Client: The target is the tRNA threonylcarbamoyladenosine biosynthesis protein TsaE, from Actinomycetes.

Target sequence: MPRSTGCWSGRARSNRKGASRNRRWWVAERQERVLPTVEDTEALGRELAAGLRAGDLVVLDGPLGAGKTALTRGIAAGLGVQGRVSSPTFIIARQHRAGQRDGADPVPLVHVDAYRLSGDLDELDALDLDTDLNQAVVVVEWGRGVVEHLTDRHLRVLLSREPDSEVRTAVWEWVD

Starting minibinder: SIMDTLYDAYKEAKRQGLSGSFTYAATEAEDAVEENEDGIPLSEMSDEEIKDAYLKAAKRVSQ

Co-folded model of the target and the binder:
């Protein structure tokens, strides 16, 4: 009884035409949302936070001004962490202590801005994020290509903006 | 760099048996330095001052 589709199996029975669709549907589904305002970006962050727990890595990608820090503020608010969220500066990483969280266990947030790392793996190693992932949610701005090896899976979020508009778009998916 | 100096202090904190994570202790160190209205920011400190600030913070956050 192949596990892979458990009513699943796609293989075979004929799972017929659904075989490859079944695998896509239950493995990961890419989601998309238009974000007209910064408040919409923060609201998406709160929604994403509902599915996050200690050990989860969130990788934010997108150009300057696309809303990565606003999304991080929303995630922080949804996790109920303490302290204001702004882009980290000299240390490139900050930990926000756990606080009150509706419907879930409290968890701290580690917020990293990897923009300045630019391929400097020694500075990445100095953060020792493996230790934080034992007990925190880790959000990395500019983290694509830099941090994905830290976990077996991560939440990838791509933010984009139209050149002449304040409207942003988010595309996100869990990646194994 | 400041990060190299902080990481050296983190390794020293671990040798001393302190258990706090790097990001937690580094956050506490930066916050403590910024709260000192007569002090200088981490970016202007010597390596020894940075290590001292970190080790003080690591002791506070150690469990």
């Amino acid at each position: 009884m192949p596990r892979s589709t458990g009513c699943w199996s796609g293989r075979a029975r004929s799972n017929r035409k659904g075989a490859s669709r079944n695998r896509r549907w239950w493995v990961a589904e890419r989601q998309e949302r238009v974000l007209p305002t910064v408040e919409d970006t923060e609201a998406l962050g709160r929604e994403l936070a509902a599915g996050l727990r200690a050990g989860d890595l969130v990788v934010l990608d997108g150009p300057l001004g696309a809303g990565k820090t606003a999304l991080t503020r929303g995630i922080a608010a949804g996790l109920g962490v303490q302290g204001r969220v702004s882009s980290p500066t000299f240390i490139i990483a900050r930990q926000h202590r756990a606080g009150q969280r509706d419907g879930a266990d409290p968890v701290p947030l580690v917020h990293v801005d990897a923009y300045r790392l630019s391929g400097d793996l020694d500075e990445l190693d100095a953060l020792d994020l493996d230790t934080d992932l034992n007990q925190a949610v880790v959000v990395v701005e500019w983290g694509r290509g830099v941090v994905e090896h830290l976990t077996d899976r991560h939440l990838r979020v791509l933010l984009s903006r139209e050149p002449d508009s304040e409207v942003r778009t988010a595309v996100w998916e869990w990646v194994d | 760099s400041i990060m190299d100096t902080l990481y050296d202090a983190y390794k020293e904190a671990k040798r001393q048996g302190l258990s706090g994570s790097f990001t937690y202790a580094a956050t506490e160190a930066e916050d403590a330095v910024e709260e000192n209205e007569d002090g200088i920011p981490l970016s202007e400190m010597s390596d020894e001052e940075i290590k001292d600030a970190y080790l003080k913070a690591a002791k506070r956050v150690s469990q």

Consultant: The structures and binding outcomes here are all model predictions, so experiments could show something different.

Client: How does the first candidate, Y10F/T23D/T27E, fare?

Consultant: It comes out far behind the starting design in the prediction. Originally, Y10 in the binder's first helix hydrogen bonds to target D128. In its second helix, T23 bonds to target Q95 and D132, and T27 to the backbone of Q95. The candidate has no reliable placement. Losing those hydroxyls and bringing an acid near target D132 may both hurt, but the effects cannot be separated.

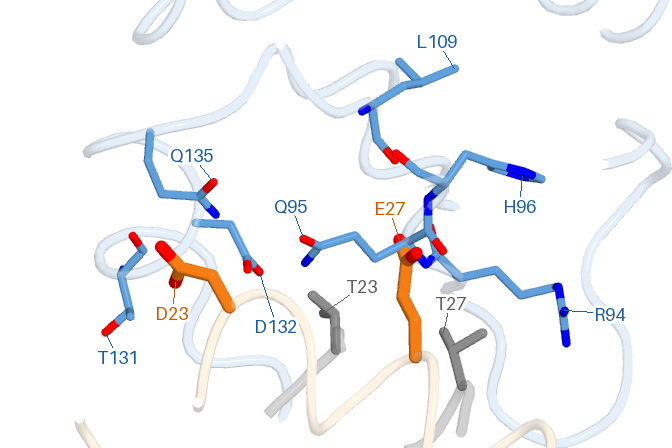
T23D and T27E overlaid on the earlier pose near target Q95 and D132, with old side chains gray, new ones orange and target residues blue. Only one of the repeated predictions is pictured each time, with dashes for its possible hydrogen bonds; only those that persist from model to model count as bonds in the text.

Client: What about T23I alone?

Consultant: The prediction puts it about level, so the starting design stays. Isoleucine gives up threonine's hydrogen bonds and lies against target A93, R94, V110 and L127, while binder S21 loses its bond to target Q95. The added nonpolar contact seems to roughly repay what is lost.

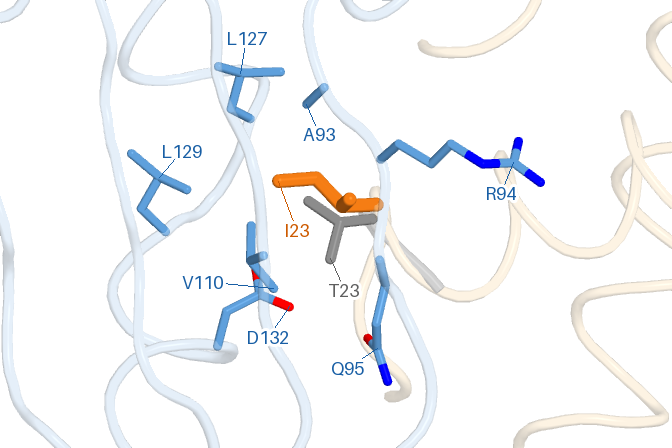
T23I among target A93, R94, V110 and L127.

Client: And L6F/Y10E/T27D?

Consultant: That falls far behind in the prediction, with no dependable bound structure. Binder L6, in the first helix, originally touches target I91, and phenylalanine may crowd that spot. Y10E swaps a hydrogen bond donor for an acid beside target D128, inviting repulsion, and T27D removes another bonding hydroxyl. Any of them could be responsible.

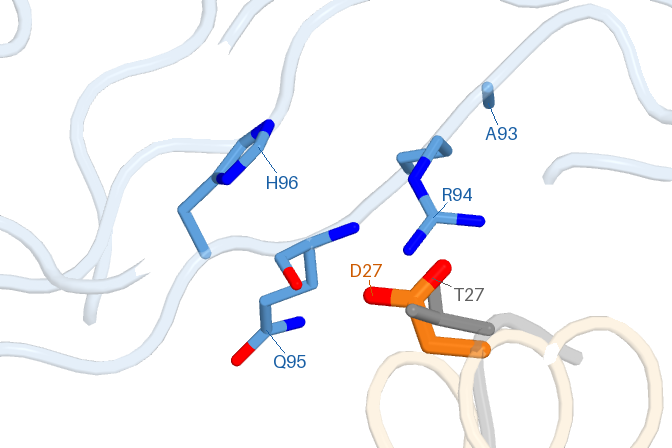
T27D overlaid on the earlier pose beside target R94 and Q95.

Client: What does Y24T do in the second helix?

Consultant: It comes out behind in the prediction. The tyrosine rests against target Q95 and R97, and a short threonine probably cannot cover those long side chains. The candidate's position on the target is too uncertain to confirm this.

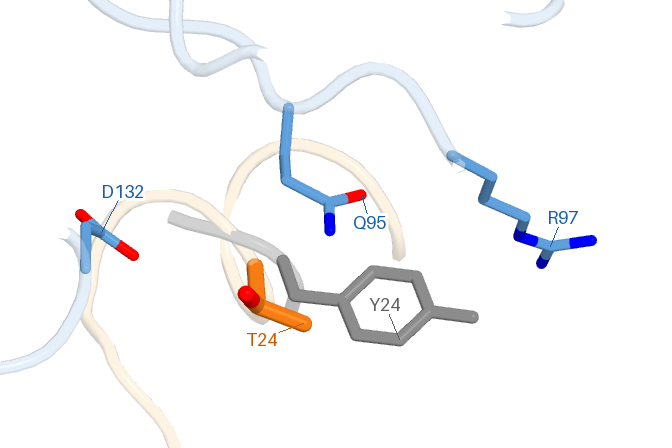
Y24T near target Q95 and R97.

Client: How about T27E/S43F?

Consultant: The prediction leaves it far behind and settles on no convincing complex. Glutamate replaces the threonine that bonds to the backbone of target Q95, while a bulky ring replaces the small binder loop residue touching target F90. Every candidate with an acid at 27 has fared poorly so far, though always alongside other substitutions.

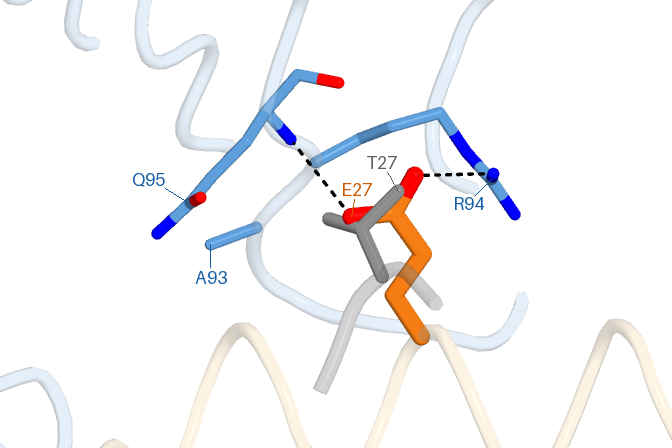
T27E beside target A93, R94 and Q95.

Client: What happens with Y10H/F22L/T23I?

Consultant: It comes out ahead in the prediction and becomes the best design so far. Histidine keeps the hydrogen bond to target D128. In the second helix, binder F22 leaned on target L127, whereas leucine only grazes A126 and L127. Binder I23 nestles against target A93, R94, Q95, V110 and L127. Elsewhere, binder E28 gains a salt bridge to target R97, and binder I2 and L42 reach target F90. Since T23I alone is level, the gain appears to need at least one of its companions.

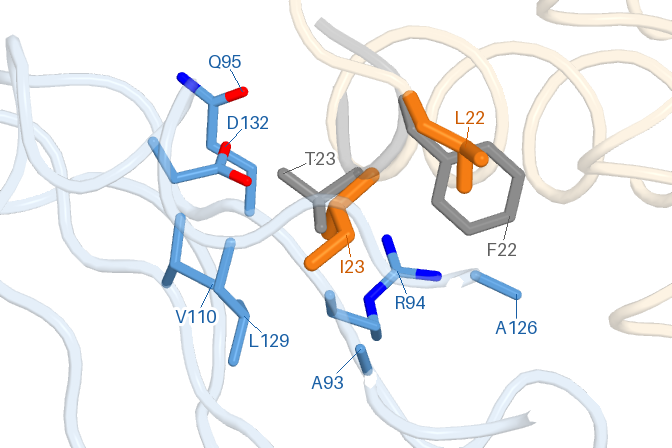
T23I and F22L near target A93, V110 and A126.

Client: Building on that, what about T5I in the first helix?

Consultant: This moves ahead in the prediction and is carried forward. Neither side chain makes lasting contact with the target, so the effect is probably indirect, perhaps a steadier or repositioned helix. Binder M3 now meets target A126, and binder L6 and E30 meet target F90. Binder E30 and L42 leave target I91, and binder S43 leaves F90.

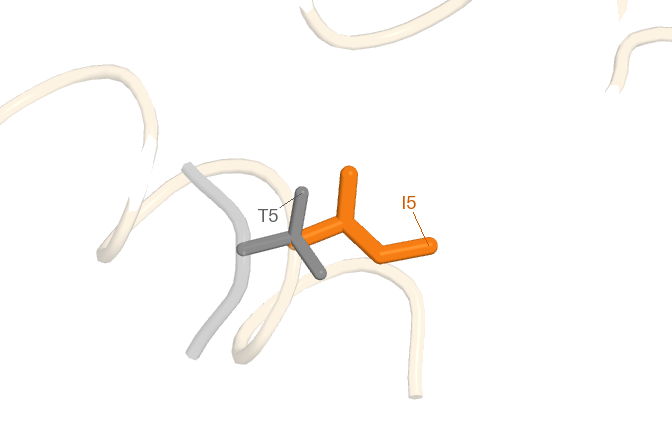
T5I, with no target residue close enough to draw.

Client: And H10R/E30D?

Consultant: It lands far behind the best design so far in the prediction, without a trustworthy pose. Binder H10 only brushes target D128 by now, while E30, in the second helix, touches target F90 and forms a salt bridge with R94. Aspartate keeps the charge but may be too short for both jobs. The larger arginine could also be at fault.

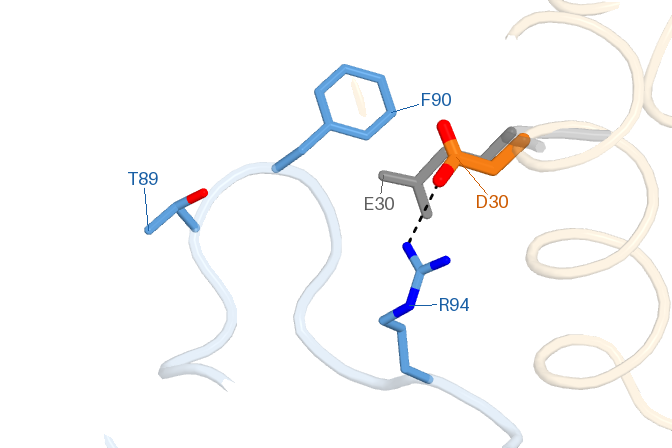
E30D near target T89, F90 and R94.

Client: What does T27G do?

Consultant: On its own, it drops the design far behind in the prediction. Threonine touches target R94 and bonds to the backbone of Q95, and without it no clear binding arrangement emerges. Glycine has no side chain to do either and tends to loosen helices, so both contact and shape may suffer.

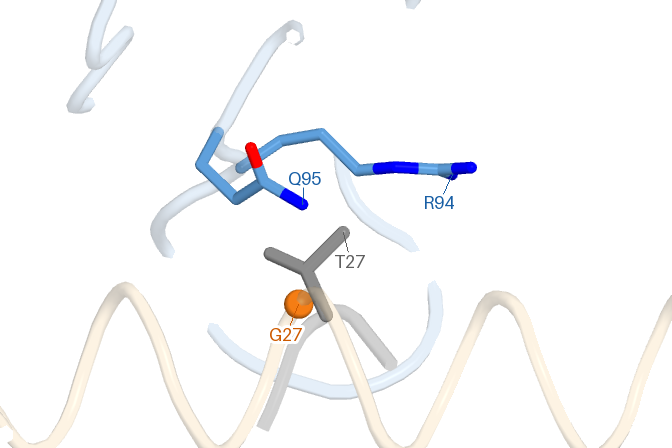
T27G beside target R94 and Q95.

Client: Suppose L22F restores the original residue?

Consultant: That candidate comes out far behind in the prediction. Leucine only skims target I91, A126 and L127, while phenylalanine sits more fully against A126 and L127, so the contacts do not explain the loss. In this background, the smaller residue is preferred despite its lighter touch.

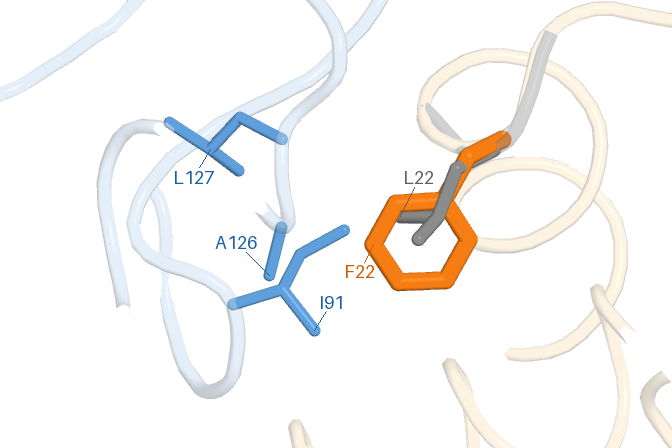
L22F near target I91, A126 and L127.

Client: How does V33I/E48K fare?

Consultant: The pair comes out ahead in the prediction, and both join the best design so far. Binder position 33 is in the second helix and 48 in the third, and neither holds a target contact before or after. Internal packing or overall charge might improve, but the interface offers no explanation, and neither substitution is isolated.

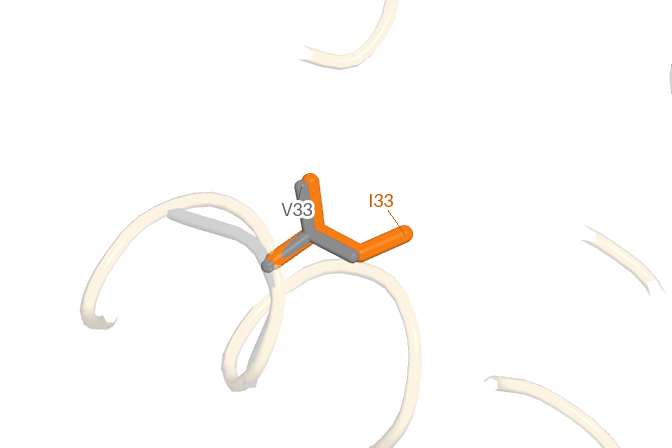
V33I, with no target residue near enough to show.

Client: What about H10Y/E28D?

Consultant: The prediction places it far behind. Tyrosine regains a hydrogen bond to target D128, and binder E30 gains bonds to target T89 and the backbone of F90. However, the salt bridge from binder position 28 to target R97 dwindles to a glancing contact. The shorter acid may cost more than the new bonds supply, or tyrosine may itself be unfavorable.

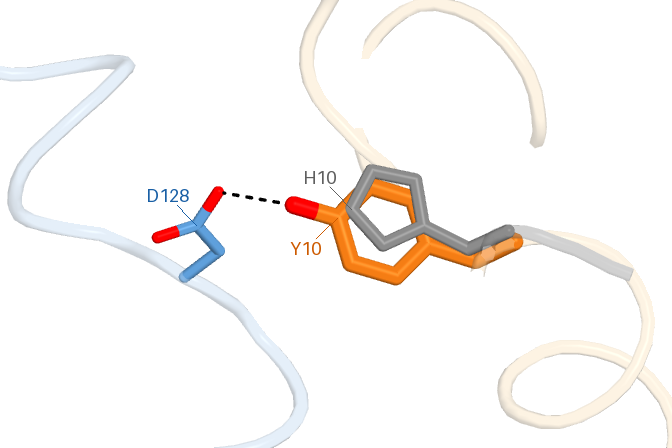
H10Y beside target D128.

Client: And A26Y/E30W, both in the second helix?

Consultant: It finishes far behind in the prediction and cannot be placed with confidence. Binder A26 fits against target I91, where a tyrosine may lack room. Tryptophan at 30 adds more bulk near target F90 and removes the charge that pairs with R94. Either could disrupt the fit.

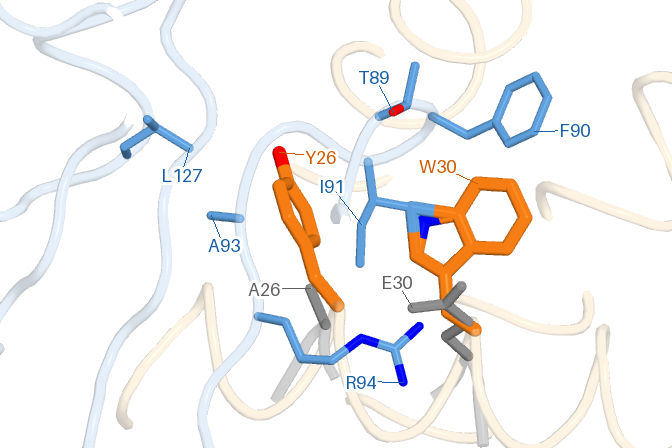
E30W and A26Y near target F90, I91 and R94.

Client: What comes of Y7L/I23F/T27A?

Consultant: This also trails far behind in the prediction, with its binding geometry unresolved. Beforehand, Y7 in the binder's first helix touches target A126, and binder I23 fills the patch around target V110 and L127. Leucine may fall short, phenylalanine may overfill the patch, and alanine lacks the hydroxyl for the backbone of target Q95. Their shares are unknown.

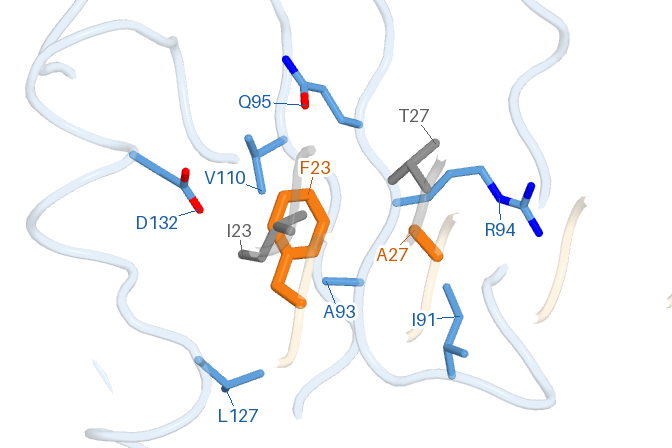
I23F and T27A near target Q95, V110 and L127.

Client: How about M3E/H10Y/E35R?

Consultant: It comes out behind in the prediction. Binder M3, in the first helix, spreads across target I91, E123, A126 and L127. Glutamate keeps the I91 contact and bonds to the backbone of target I92, but puts negative charge near E123. Repulsion and lost packing may outweigh that bond and the one from binder Y10 to target D128. Binder position 35 has no lasting target contact either way.

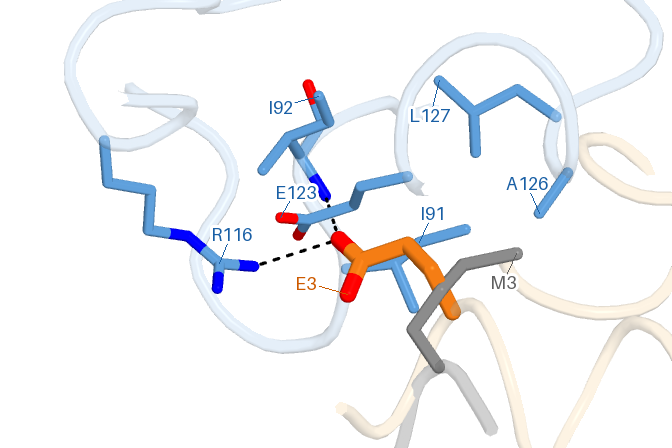
M3E among target I91, I92, E123 and A126.

Client: And M3E/L6F?

Consultant: That one ends far behind in the prediction. Binder E3 forms a salt bridge with target R116 but remains close to E123. Binder F6 touches target I91 as well as the F90 that leucine reaches. The extra contacts apparently cannot offset an acid on a largely nonpolar patch, although the larger ring may carry its own cost.

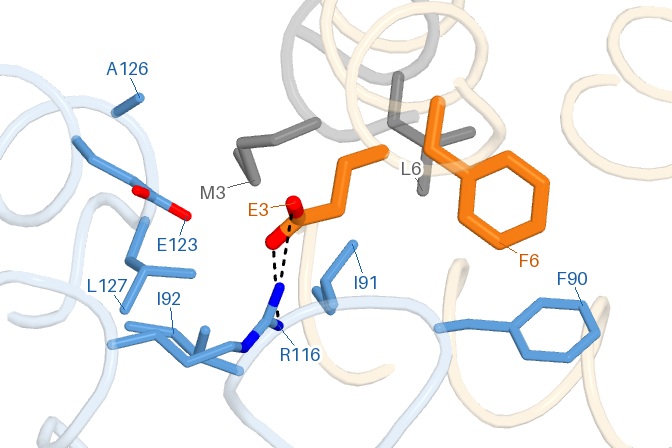
M3E and L6F near target F90, I91, R116 and E123.

Client: What about M3E/L6F/T27S?

Consultant: Against the best design so far, it too is far behind in the prediction. Binder E3 and F6 make the same contacts as in the previous candidate. Serine retains a hydroxyl and the bond to the backbone of target Q95. Because the other two substitutions already fare so poorly, this says little about serine itself.

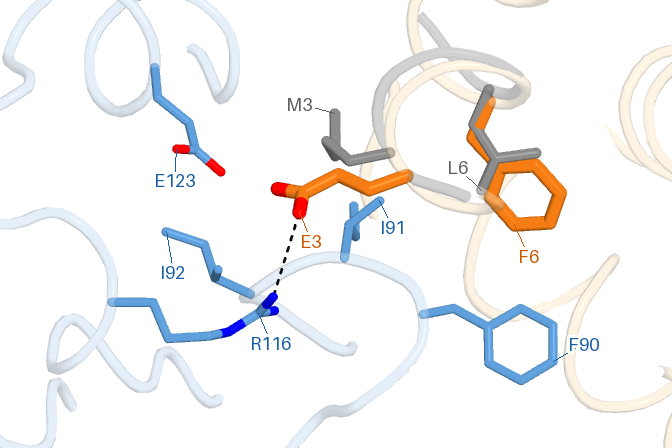
M3E and L6F near target F90, R116 and E123, with the old binder overlaid on the new pose.

Client: How does Y24F/D31Y do?

Consultant: The prediction has it far behind. Phenylalanine at 24 keeps the contact with target Q95 and adds R97. Further along the second helix, binder D31 forms a salt bridge with target R94, whereas tyrosine hardly reaches R94 and H96. The lost charge pair is the likelier cause, though the two substitutions are not separated.

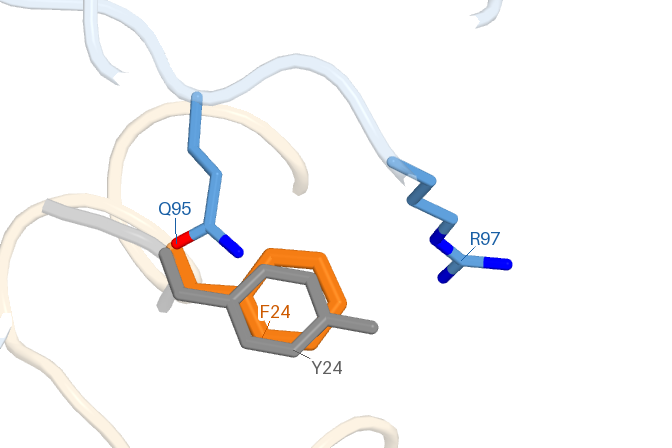
Y24F beside target Q95 and R97.

Client: And D31P?

Consultant: It comes out far behind in the prediction, with no credible docked structure. Proline removes the acid that pairs with target R94, and it lacks the backbone hydrogen that a helix normally uses for bonding. A distorted helix may therefore add to the loss of the salt bridge.

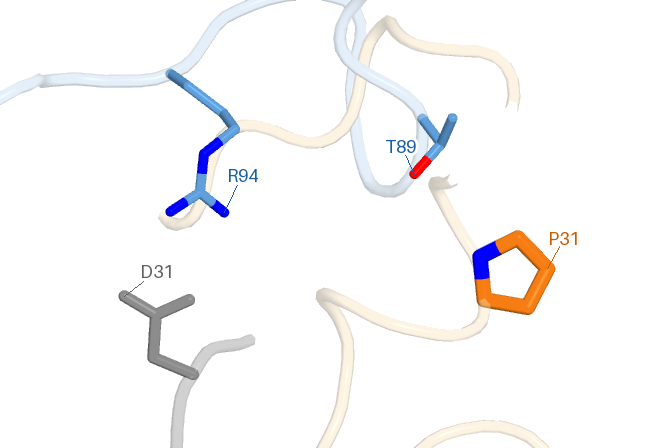
D31P overlaid on the earlier pose near target T89 and R94.

Client: Which design is best overall?

Consultant: The one carrying T5I/Y10H/F22L/T23I/V33I/E48K. It comes out far ahead of the start in the prediction, and its interface is modelled with confidence.

Final sequence: SIMDILYDAHKEAKRQGLSGSLIYAATEAEDAIEENEDGIPLSEMSDKEIKDAYLKAAKRVSQ

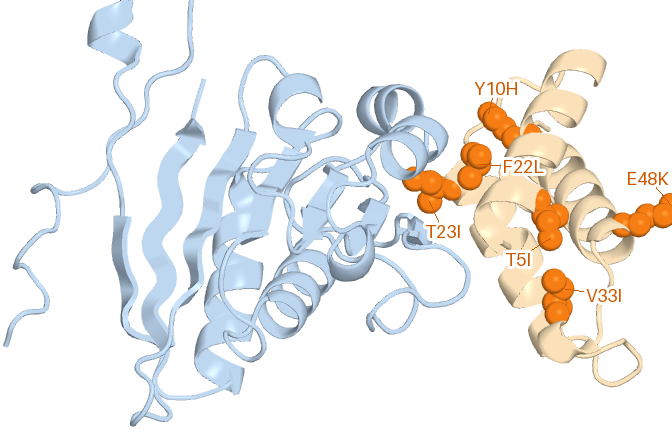
The whole final complex, with the target pale blue, the binder pale orange and side chains that differ from the start as orange spheres.

Client: What does this target want from a binder?

Consultant: The predictions favor closely fitted nonpolar contacts with polar anchors alongside. Binder I2, L6 and L42 gather on target F90, binder M3 and the small A26 meet target I91, and binder M3 and Y7 cover target A126. Binder I23 occupies the patch around target V110 and L127, and is favored in combination with binder H10 and L22.

For anchors, they favor threonine at binder position 27, bonding to the backbone of target Q95, and an aromatic ring at 24 lying against that same residue. Binder S21 bonds to target D132. Acids meet the target's arginines, with binder E28 pairing with R97, and binder E30 and D31 with R94. Substitutions without direct contact, T5I and the V33I/E48K pair, also help.

In the binder, the predictions disfavor glycine at 27, proline at 31, threonine at 24 and a return to phenylalanine at 22. Less certainly, since these come in combinations, they argue against acids at 3 or 27, shorter acids at 28 or 30, and large rings at 6, 23, 26, 30 or 31. An extra hydrogen bond or a broader contact does not by itself mean better predicted binding.